Engineer: The target is a carboxymuconolactone decarboxylase family protein from an unclassified Roseibium.

Target sequence: MTRIPVPEDGELDERTRDFISKLPDLNMVRMLARTGIAPEIYQSVSAIFNDDWFPALDREIMLFRTAHANNSPYEIGFHRAVYTFPEGLVDAILSDRLEQLDPWHRRLCEMCDEMAQKTELSPASVKELVDHYGGYNQATRAIFVMSWFNWLSRFADSTGVPLETAEQLAGVQSPTD

Starting binder: MDELIRPRYVFFFFGFFPSSSIPLDKEGMTVKELKKLVKEKRPKAKKVYYFDDDGDLEVIDLD

Modelled complex:
């Protein structure tokens, strides 16, 4: 078998079971639990989705475009099912029709493509992040988040985590509600 | 009456990962004060999460 099955509780230690019992019952959560370090992963990840670093829409564009650039059907499927976006925005990001986007969002998409395809951003792209977000710390945060979304694509697709059922997704809160 | 907590930030689950977090003042606050602050910033949120000083995940029901 070339894929990793979603774990049952009996395959997880007590610390891991206790931790994930406090989270939504989602396949990705359980897959991360196989590592034995889900609490540490979530502690780190919870810190990087900081609303003060840059607009939430910029982060969502980085997520969707990186998933597209990596051809990650799990991530595209999950986030389309959970999020409500302005009409046409997600389709523009996923169709390569970037001319429909605000100029900065277009540049973010191109940077996501660049990082996914070439494993690094060009010096010009890094300078644009510095100028737009207002400093080296802010640009570093953006690079970290873009890199994290590449990690997510590779993890989801390599493990073969199945897309959650409609019943599982019905219990997930939307950030646009 | 209420015990003080000192989370560095709180976060929300809008998926399988946290998708939004709010940094907090280093000053301590009560759970009631935290709920008020969160409801002002995210009126429709139903739960908020933080890691306590021991690294344990805490869940606060906002409803």
């Amino acid at each position: 078998m070339t894929r990793i099955p979603v774990p049952e509780d009996g395959e997880l230690d007590e610390r891991t079971r206790d931790f994930i019992s406090k989270l939504p019952d989602l396949n990705m959560v359980r897959m991360l639990a196989r590592t034995g370090i889900a609490p540490e992963i979530y502690q780190s990840v919870s810190a990087i989705f900081n609303d003060d670093w840059f607009p939430a829409l910029d982060r969502e564009i980085m997520l969707f475009r990186t998933a597209h650039a990596n051809n990650s059907p799990y991530e595209i499927g999950f986030h389309r099912a959970v999020y409500t976006f302005p009409e046409g925005l997600v389709d523009a990001i996923l169709s390569d029709r970037l001319e429909q986007l605000d100029p900065w969002h277009r540049r973010l998409c191109e940077m996501c493509d660049e990082m996914a395809q070439k494993t690094e951003l060009s010096p010009a792209s890094v300078k644009e992040l510095v100028d737009h977000y207002g400093g080296y710390n802010q640009a570093t945060r953006a690079i970290f988040v873009m890199s994290w979304f590449n990690w997510l694509s590779r993890f989801a697709d390599s493990t073969g985590v199945p897309l959650e059922t409609a019943e599982q997704l019905a219990g997930v809160q939307s950030p646009t509600d | 009456m209420d015990e003080l907590i000192r989370p560095r930030y709180v976060f929300f689950f809008f998926g399988f990962f946290p998708s939004s977090s709010i940094p907090l003042d280093k000053e301590g606050m009560t759970v009631k004060e935290l709920k008020k602050l969160v409801k002002e910033k995210r009126p429709k949120a139903k739960k908020v999460y933080y890691f306590d000083d021991d690294g344990d995940l805490e869940v606060i029901d906002l409803d």

Analyst: All structures and binding outcomes here are computed predictions, not measurements.

Engineer: What does L57G, on the binder's fourth strand, do?

Analyst: It comes out behind the starting design in the prediction. Binder L57 rests against target F19, K22 and L23, and its backbone hydrogen-bonds to K22. With glycine, the binder cannot be placed reliably. Losing the side chain probably uncovers that largely hydrophobic patch and may loosen the strand. The starting design remains the current lead.

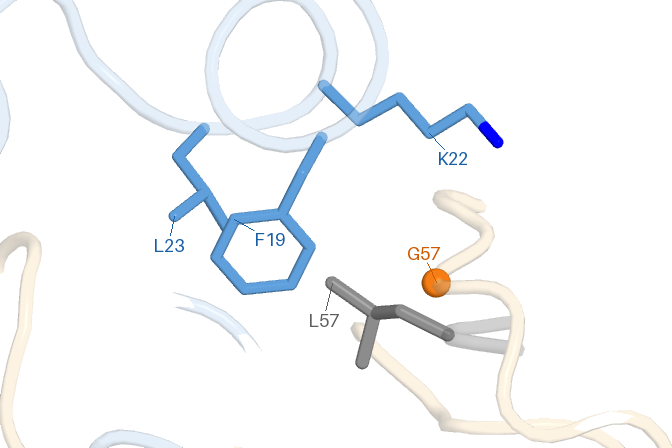
L57G beside target F19, K22 and L23, with the old side chain gray, the new one orange and target residues blue. Each close-up shows one of several predicted models, with close polar atoms joined by dashes; some don't hold up in repeat predictions, and the text doesn't count them.

Engineer: How about F13S+F51Q, on the first and third strands?

Analyst: The prediction puts this pair behind the current lead. Binder F13 lies against target L23, P24 and Y42, and binder F51 against target F19, Y42 and Q43. The serine instead meets target P175 and bonds to the Q173 backbone, while the glutamine keeps target F19 and bonds to the P39 and Q43 backbones. These polar contacts seem a poor trade for aromatic packing, though neither mutation is isolated.

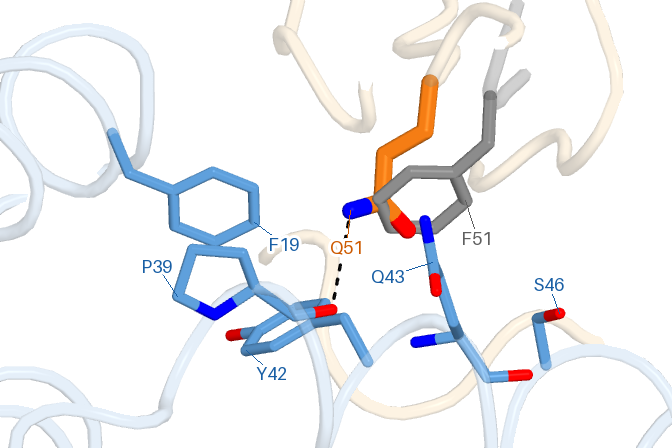
F51Q with target F19, P39, Y42, Q43 and S46.

Engineer: And F16W+F17L, where a loop enters the second strand?

Analyst: That candidate comes out level, so it is not kept. Binder F16 sits among target M28, Y74, F78, H79 and L152. Tryptophan exchanges H79 for target L26 and hydrogen-bonds to Y74. Binder F17 reaches target L32, Y42, V45, W148 and L152, whereas the smaller leucine meets F49 and W148. Both replacements are hydrophobic, which may be why the pocket accepts them.

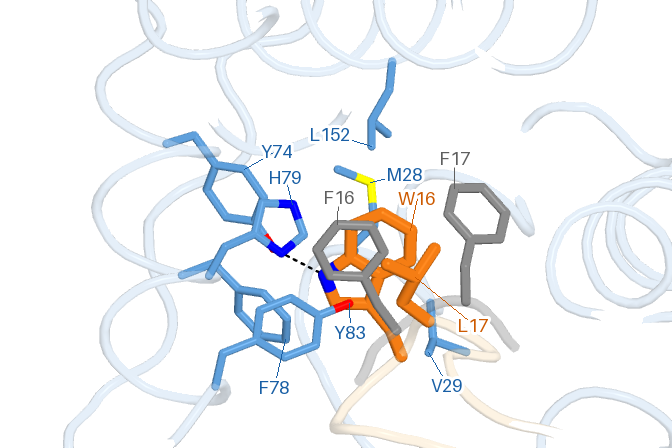
F16W+F17L among target M28, Y74, F78, H79 and L152.

Engineer: What happens with F14K+L57Y?

Analyst: It falls behind in the prediction. Binder F14, on the first strand, lies along target Q173, S174 and P175. Lysine puts a charge there, while tyrosine brings a bulkier ring to the target's F19 and L23 patch. Either could be unfavorable, but the modelled complex is too uncertain to show new contacts.

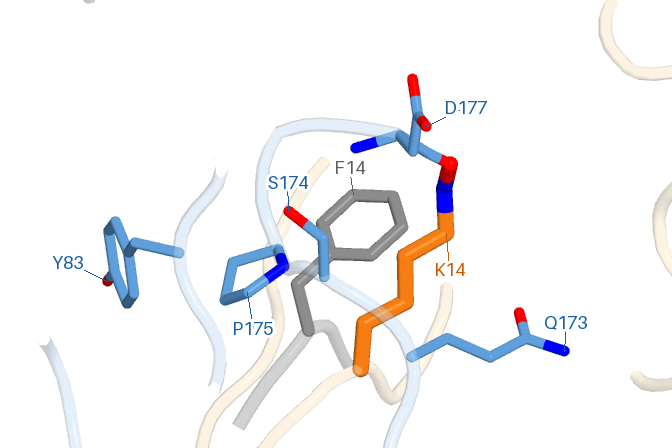
F14K near target Y83, Q173, S174, P175 and D177.

Engineer: Where does F11N, on the first strand, land?

Analyst: About even with the current lead, which stays. Binder F11 leans on target S46, and asparagine hydrogen-bonds to target N50 instead. Binder S21 also settles against N50, but binder Y9 loses its hold on target S46 and A47. The gains and losses plausibly cancel.

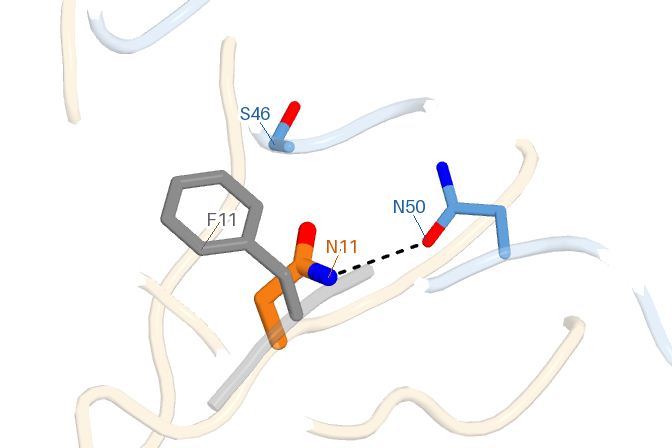
F11N with target S46 and N50.

Engineer: What about Y9T+S21L, on the first and second strands?

Analyst: The prediction is essentially unchanged, and neither mutation is adopted. Binder Y9 hydrogen-bonds to target S46 and the Q43 backbone, and binder S21 to the backbone of target F49, N50 and D51. Neither replacement keeps a lasting contact, while binder K47 gains a backbone bond to target Q173. The contacts don't explain why so much loss is tolerated.

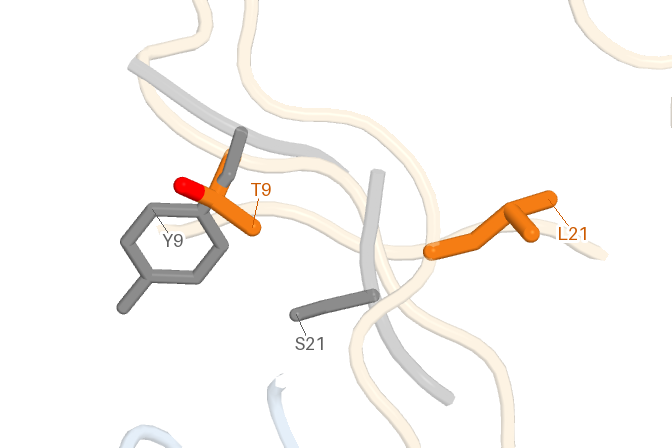
Y9T+S21L, with the old binder overlaid on the new pose and no target residue near enough to draw.

Engineer: How does P18G fare on the second strand?

Analyst: It comes out level too, so proline stays. The ring of binder P18 fits against target Y42, V45 and S46, whereas glycine only grazes target F49. Binder F16 gives up target Y74 and H79 for L32, and binder Y49 picks up target L23. That repacking may make up for the missing ring.

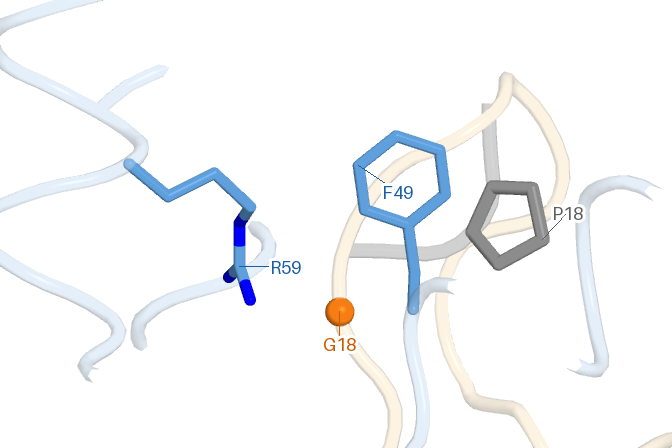
P18G near target F49 and R59, with the old binder overlaid on the new pose.

Engineer: And K46N+Y49W, in a loop and the third strand?

Analyst: Neither ahead nor behind, so the current lead stands. Binder K46 has a backbone bond to target Q173, which asparagine merely brushes. Binder Y49 skims target K22, L23 and P24, and tryptophan hydrogen-bonds to the K22 backbone. Binder Y9 and S21 also shed some contacts, so any benefit from the new bond may be offset.

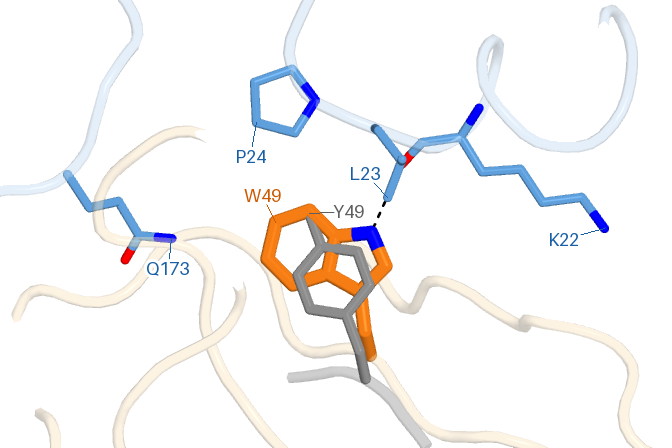
Y49W beside target K22, L23, P24 and Q173.

Engineer: What does F16W do by itself?

Analyst: It roughly ties with the current lead and is left out. Tryptophan keeps target M28, F78 and L152 and the backbone bond to Y42, but swaps Y74 and H79 for L26 and L32. Neighboring binder F17 loses target L152. The pocket apparently has room for a larger ring without rewarding it.

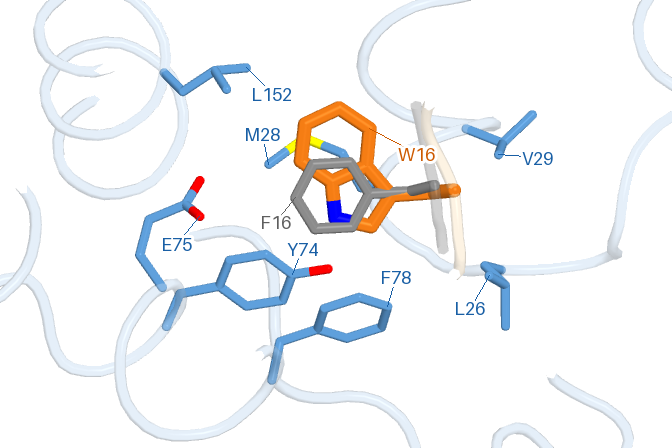
F16W among target L26, M28, Y74, F78 and L152.

Engineer: And F16Y+F17L?

Analyst: This candidate comes out ahead in the prediction and becomes the current lead. Binder Y16 keeps the ring contacts with target M28, Y74, F78 and H79 and adds a hydrogen bond to target E75. Binder L17 holds target W148 and L152, letting go of L32, Y42 and V45. A hydroxyl suits a carboxylate in an otherwise largely hydrophobic pocket. Since F17L was level alongside tryptophan, that bond is a plausible contributor, but tyrosine is not tested alone.

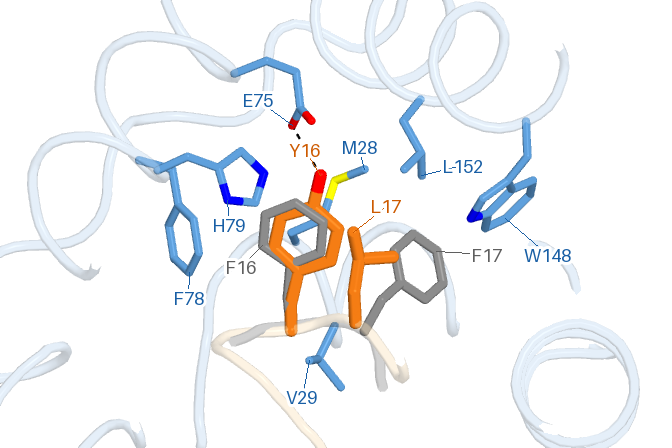
F16Y+F17L among target M28, E75, F78, H79, W148 and L152.

Engineer: On that background, what comes of S20A+L24I?

Analyst: It moves ahead in the prediction, and both mutations are carried forward. Binder S20, on the second strand, hydrogen-bonds to target D51, while alanine makes only glancing contact with target F49 and D51. Binder position 24, in a loop, has no persistent target contact before or after, and binder K44 loses target D177. These contacts don't account for the gain.

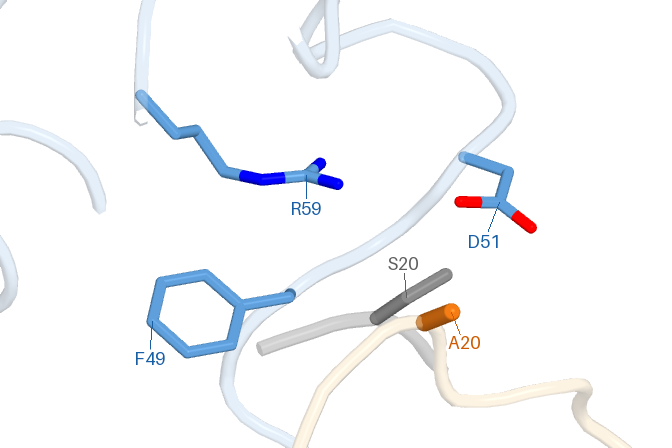
S20A near target F49, D51 and R59.

Engineer: What is the result for P18K+F51S?

Analyst: It comes out far behind the current lead. Binder P18 and F51 both press on the target helix carrying Y42, and F51 also reaches target F19. The candidate has no dependable placement, so its contacts are unknown. Since glycine was tolerated at binder position 18, losing proline alone seems an unlikely cause. The long, charged lysine, the missing aromatic ring, or both may be responsible.

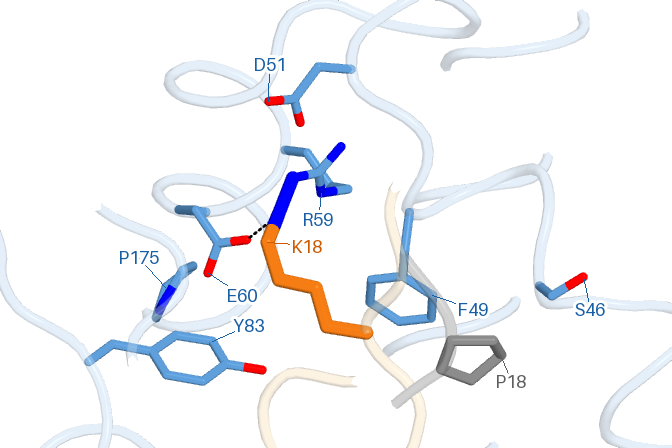
P18K with target S46, F49, D51, R59 and E60.

Engineer: How about Y9T+L17F?

Analyst: The prediction places it behind. Threonine again gives up binder Y9's contacts with target S46 and A47. In the current lead, binder L17 touches target L63 and L152, while phenylalanine spreads across target L32, I41, Y42, V45, F49, W148 and L152. Broader contact is thus no guarantee of a gain. Y9T was tolerated in an earlier pair, which hints that leucine is the better neighbor for binder Y16, though the backgrounds differ.

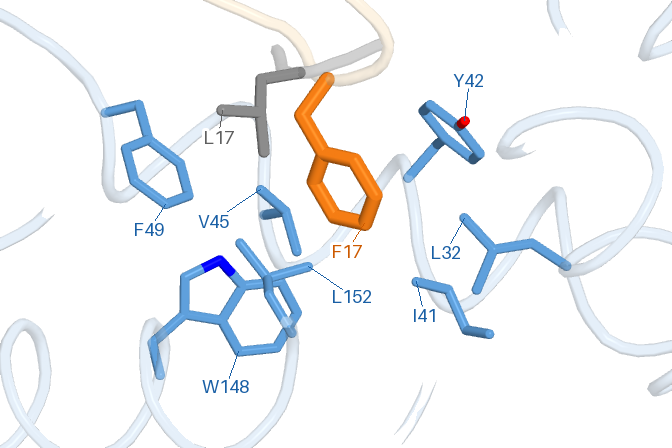
L17F among target L32, I41, Y42, V45, F49, W148 and L152.

Engineer: What does L57A do?

Analyst: It drops far behind in the prediction. Alanine keeps the contact with target F19 and the backbone bond to target K22, but no longer nestles against K22 and L23. Contacts gained by binder S21, K44 and K46 don't rescue it. Together with the glycine result, this suggests the patch needs leucine's hydrophobic reach.

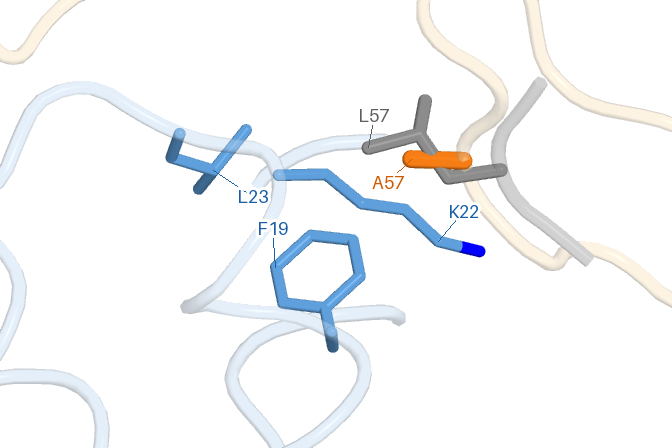
L57A beside target F19, K22 and L23.

Engineer: And S21F+L57Y?

Analyst: This candidate also ends up far behind. Binder S21's backbone bond to target F49 gives way to phenylalanine lying against target S46, F49 and N50. Binder Y57 keeps target F19 and L23 and extends to hydrogen-bond with S46 and the Y42 backbone, while binder Y9 loses target S46 and A47. The larger rings may crowd Y9 out. Both candidates containing L57Y trail, but each carries another mutation.

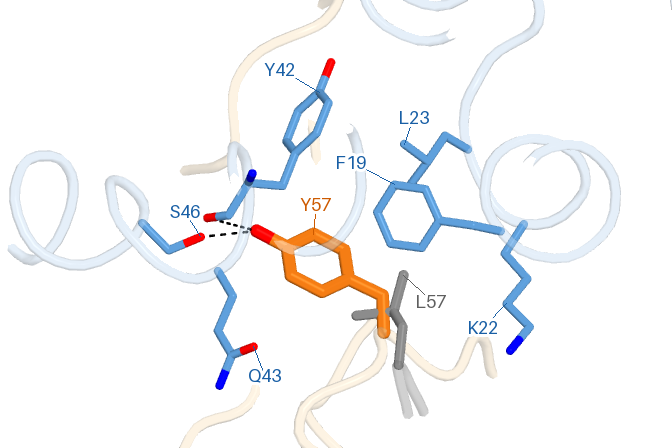
L57Y with target F19, K22, L23, Y42, Q43 and S46.

Engineer: Where does F14I+L17M come out?

Analyst: Behind the current lead. Isoleucine touches target S174 and P175, just as binder F14 does. Methionine only skims target W148 and L152, where binder L17 sits against target L63 and L152. The flexible methionine may fill the pocket less snugly, although losing the ring at binder position 14 could matter too.

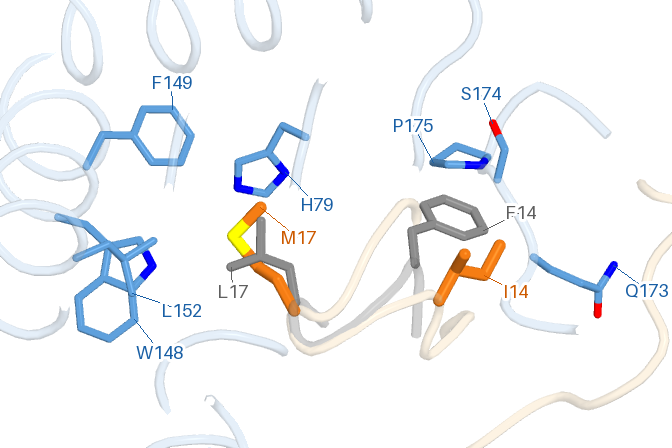
F14I+L17M with target W148, L152, Q173, S174 and P175.

Engineer: What about D54K, in a binder loop?

Analyst: The prediction hardly moves, and aspartate stays. Neither side chain makes sustained contact with the target, which probably explains why reversing the charge matters so little.

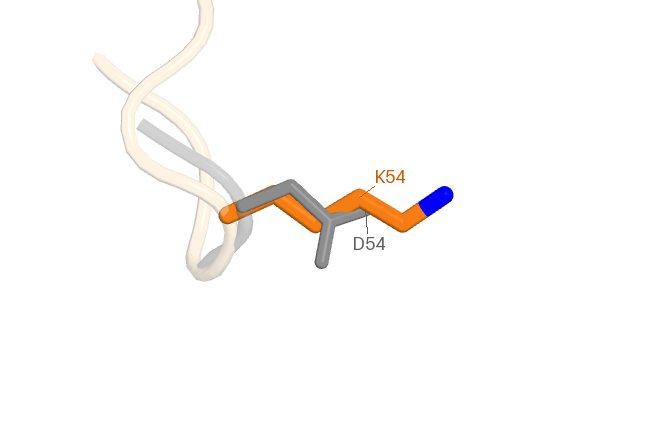
D54K, with no target residue close enough to show.

Engineer: And F13L, on the first strand?

Analyst: It comes out ahead in the prediction and becomes the current lead. Binder F13 lies against target L23 and Y42. Leucine keeps Y42 and gains a backbone bond to target Q173. Binder F14 now reaches target Y83, binder L17 meets target H79, and the backbone of binder S19 bonds to target R59, while binder Y16 and P18 lose target Y74 and V45, respectively. A smaller side chain that is still hydrophobic may let this segment seat better. Serine here also bonded to Q173, but it is polar and came paired with F51Q.

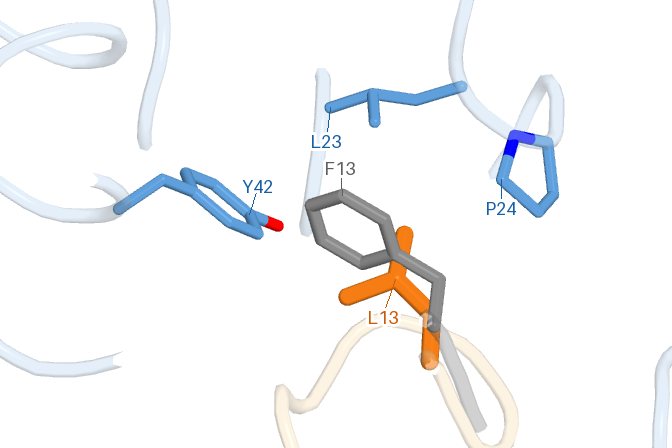
F13L beside target L23, P24 and Y42.

Engineer: Which design is best overall?

Analyst: The one carrying F13L+F16Y+F17L+S20A+L24I. It comes out far ahead of the starting design in the prediction, with a confidently modelled interface.

Final binder: MDELIRPRYVFFLFGYLPSASIPIDKEGMTVKELKKLVKEKRPKAKKVYYFDDDGDLEVIDLD

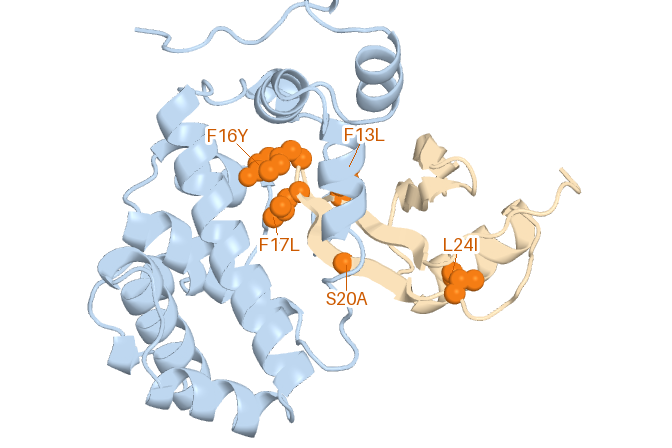
The whole final complex, with the target pale blue, the binder pale orange and side chains that differ from the start as orange spheres.

Engineer: So what does this target want from a binder?

Analyst: The predictions favor hydrophobic side chains sized to their sites. The clearest evidence is for leucine at binder position 57, covering target F19, K22 and L23, and leucine at binder position 13, against target Y42. In the pocket, they favor binder Y16 and L17 together: a ring among target M28, F78 and H79 whose hydroxyl reaches E75, beside a compact aliphatic side chain against L63 and L152.

Aromatic rings also look worth keeping at binder position 51, on target F19, Y42 and Q43, and at binder position 14, on target Y83 and Q173 to P175, though that evidence comes from paired mutations. Binder A20 and I24 are favored as a pair for unclear reasons. Binder positions 9, 11, 18, 21, 46, 49 and 54 each tolerate a substitution without a predicted gain.

The predictions argue against shrinking binder L57. Less directly, they disfavor tyrosine there, polar or charged replacements at binder positions 13, 14, 18 and 51, and methionine or a return to phenylalanine beside binder Y16. New hydrogen bonds appear most useful when the hydrophobic fit around them is preserved.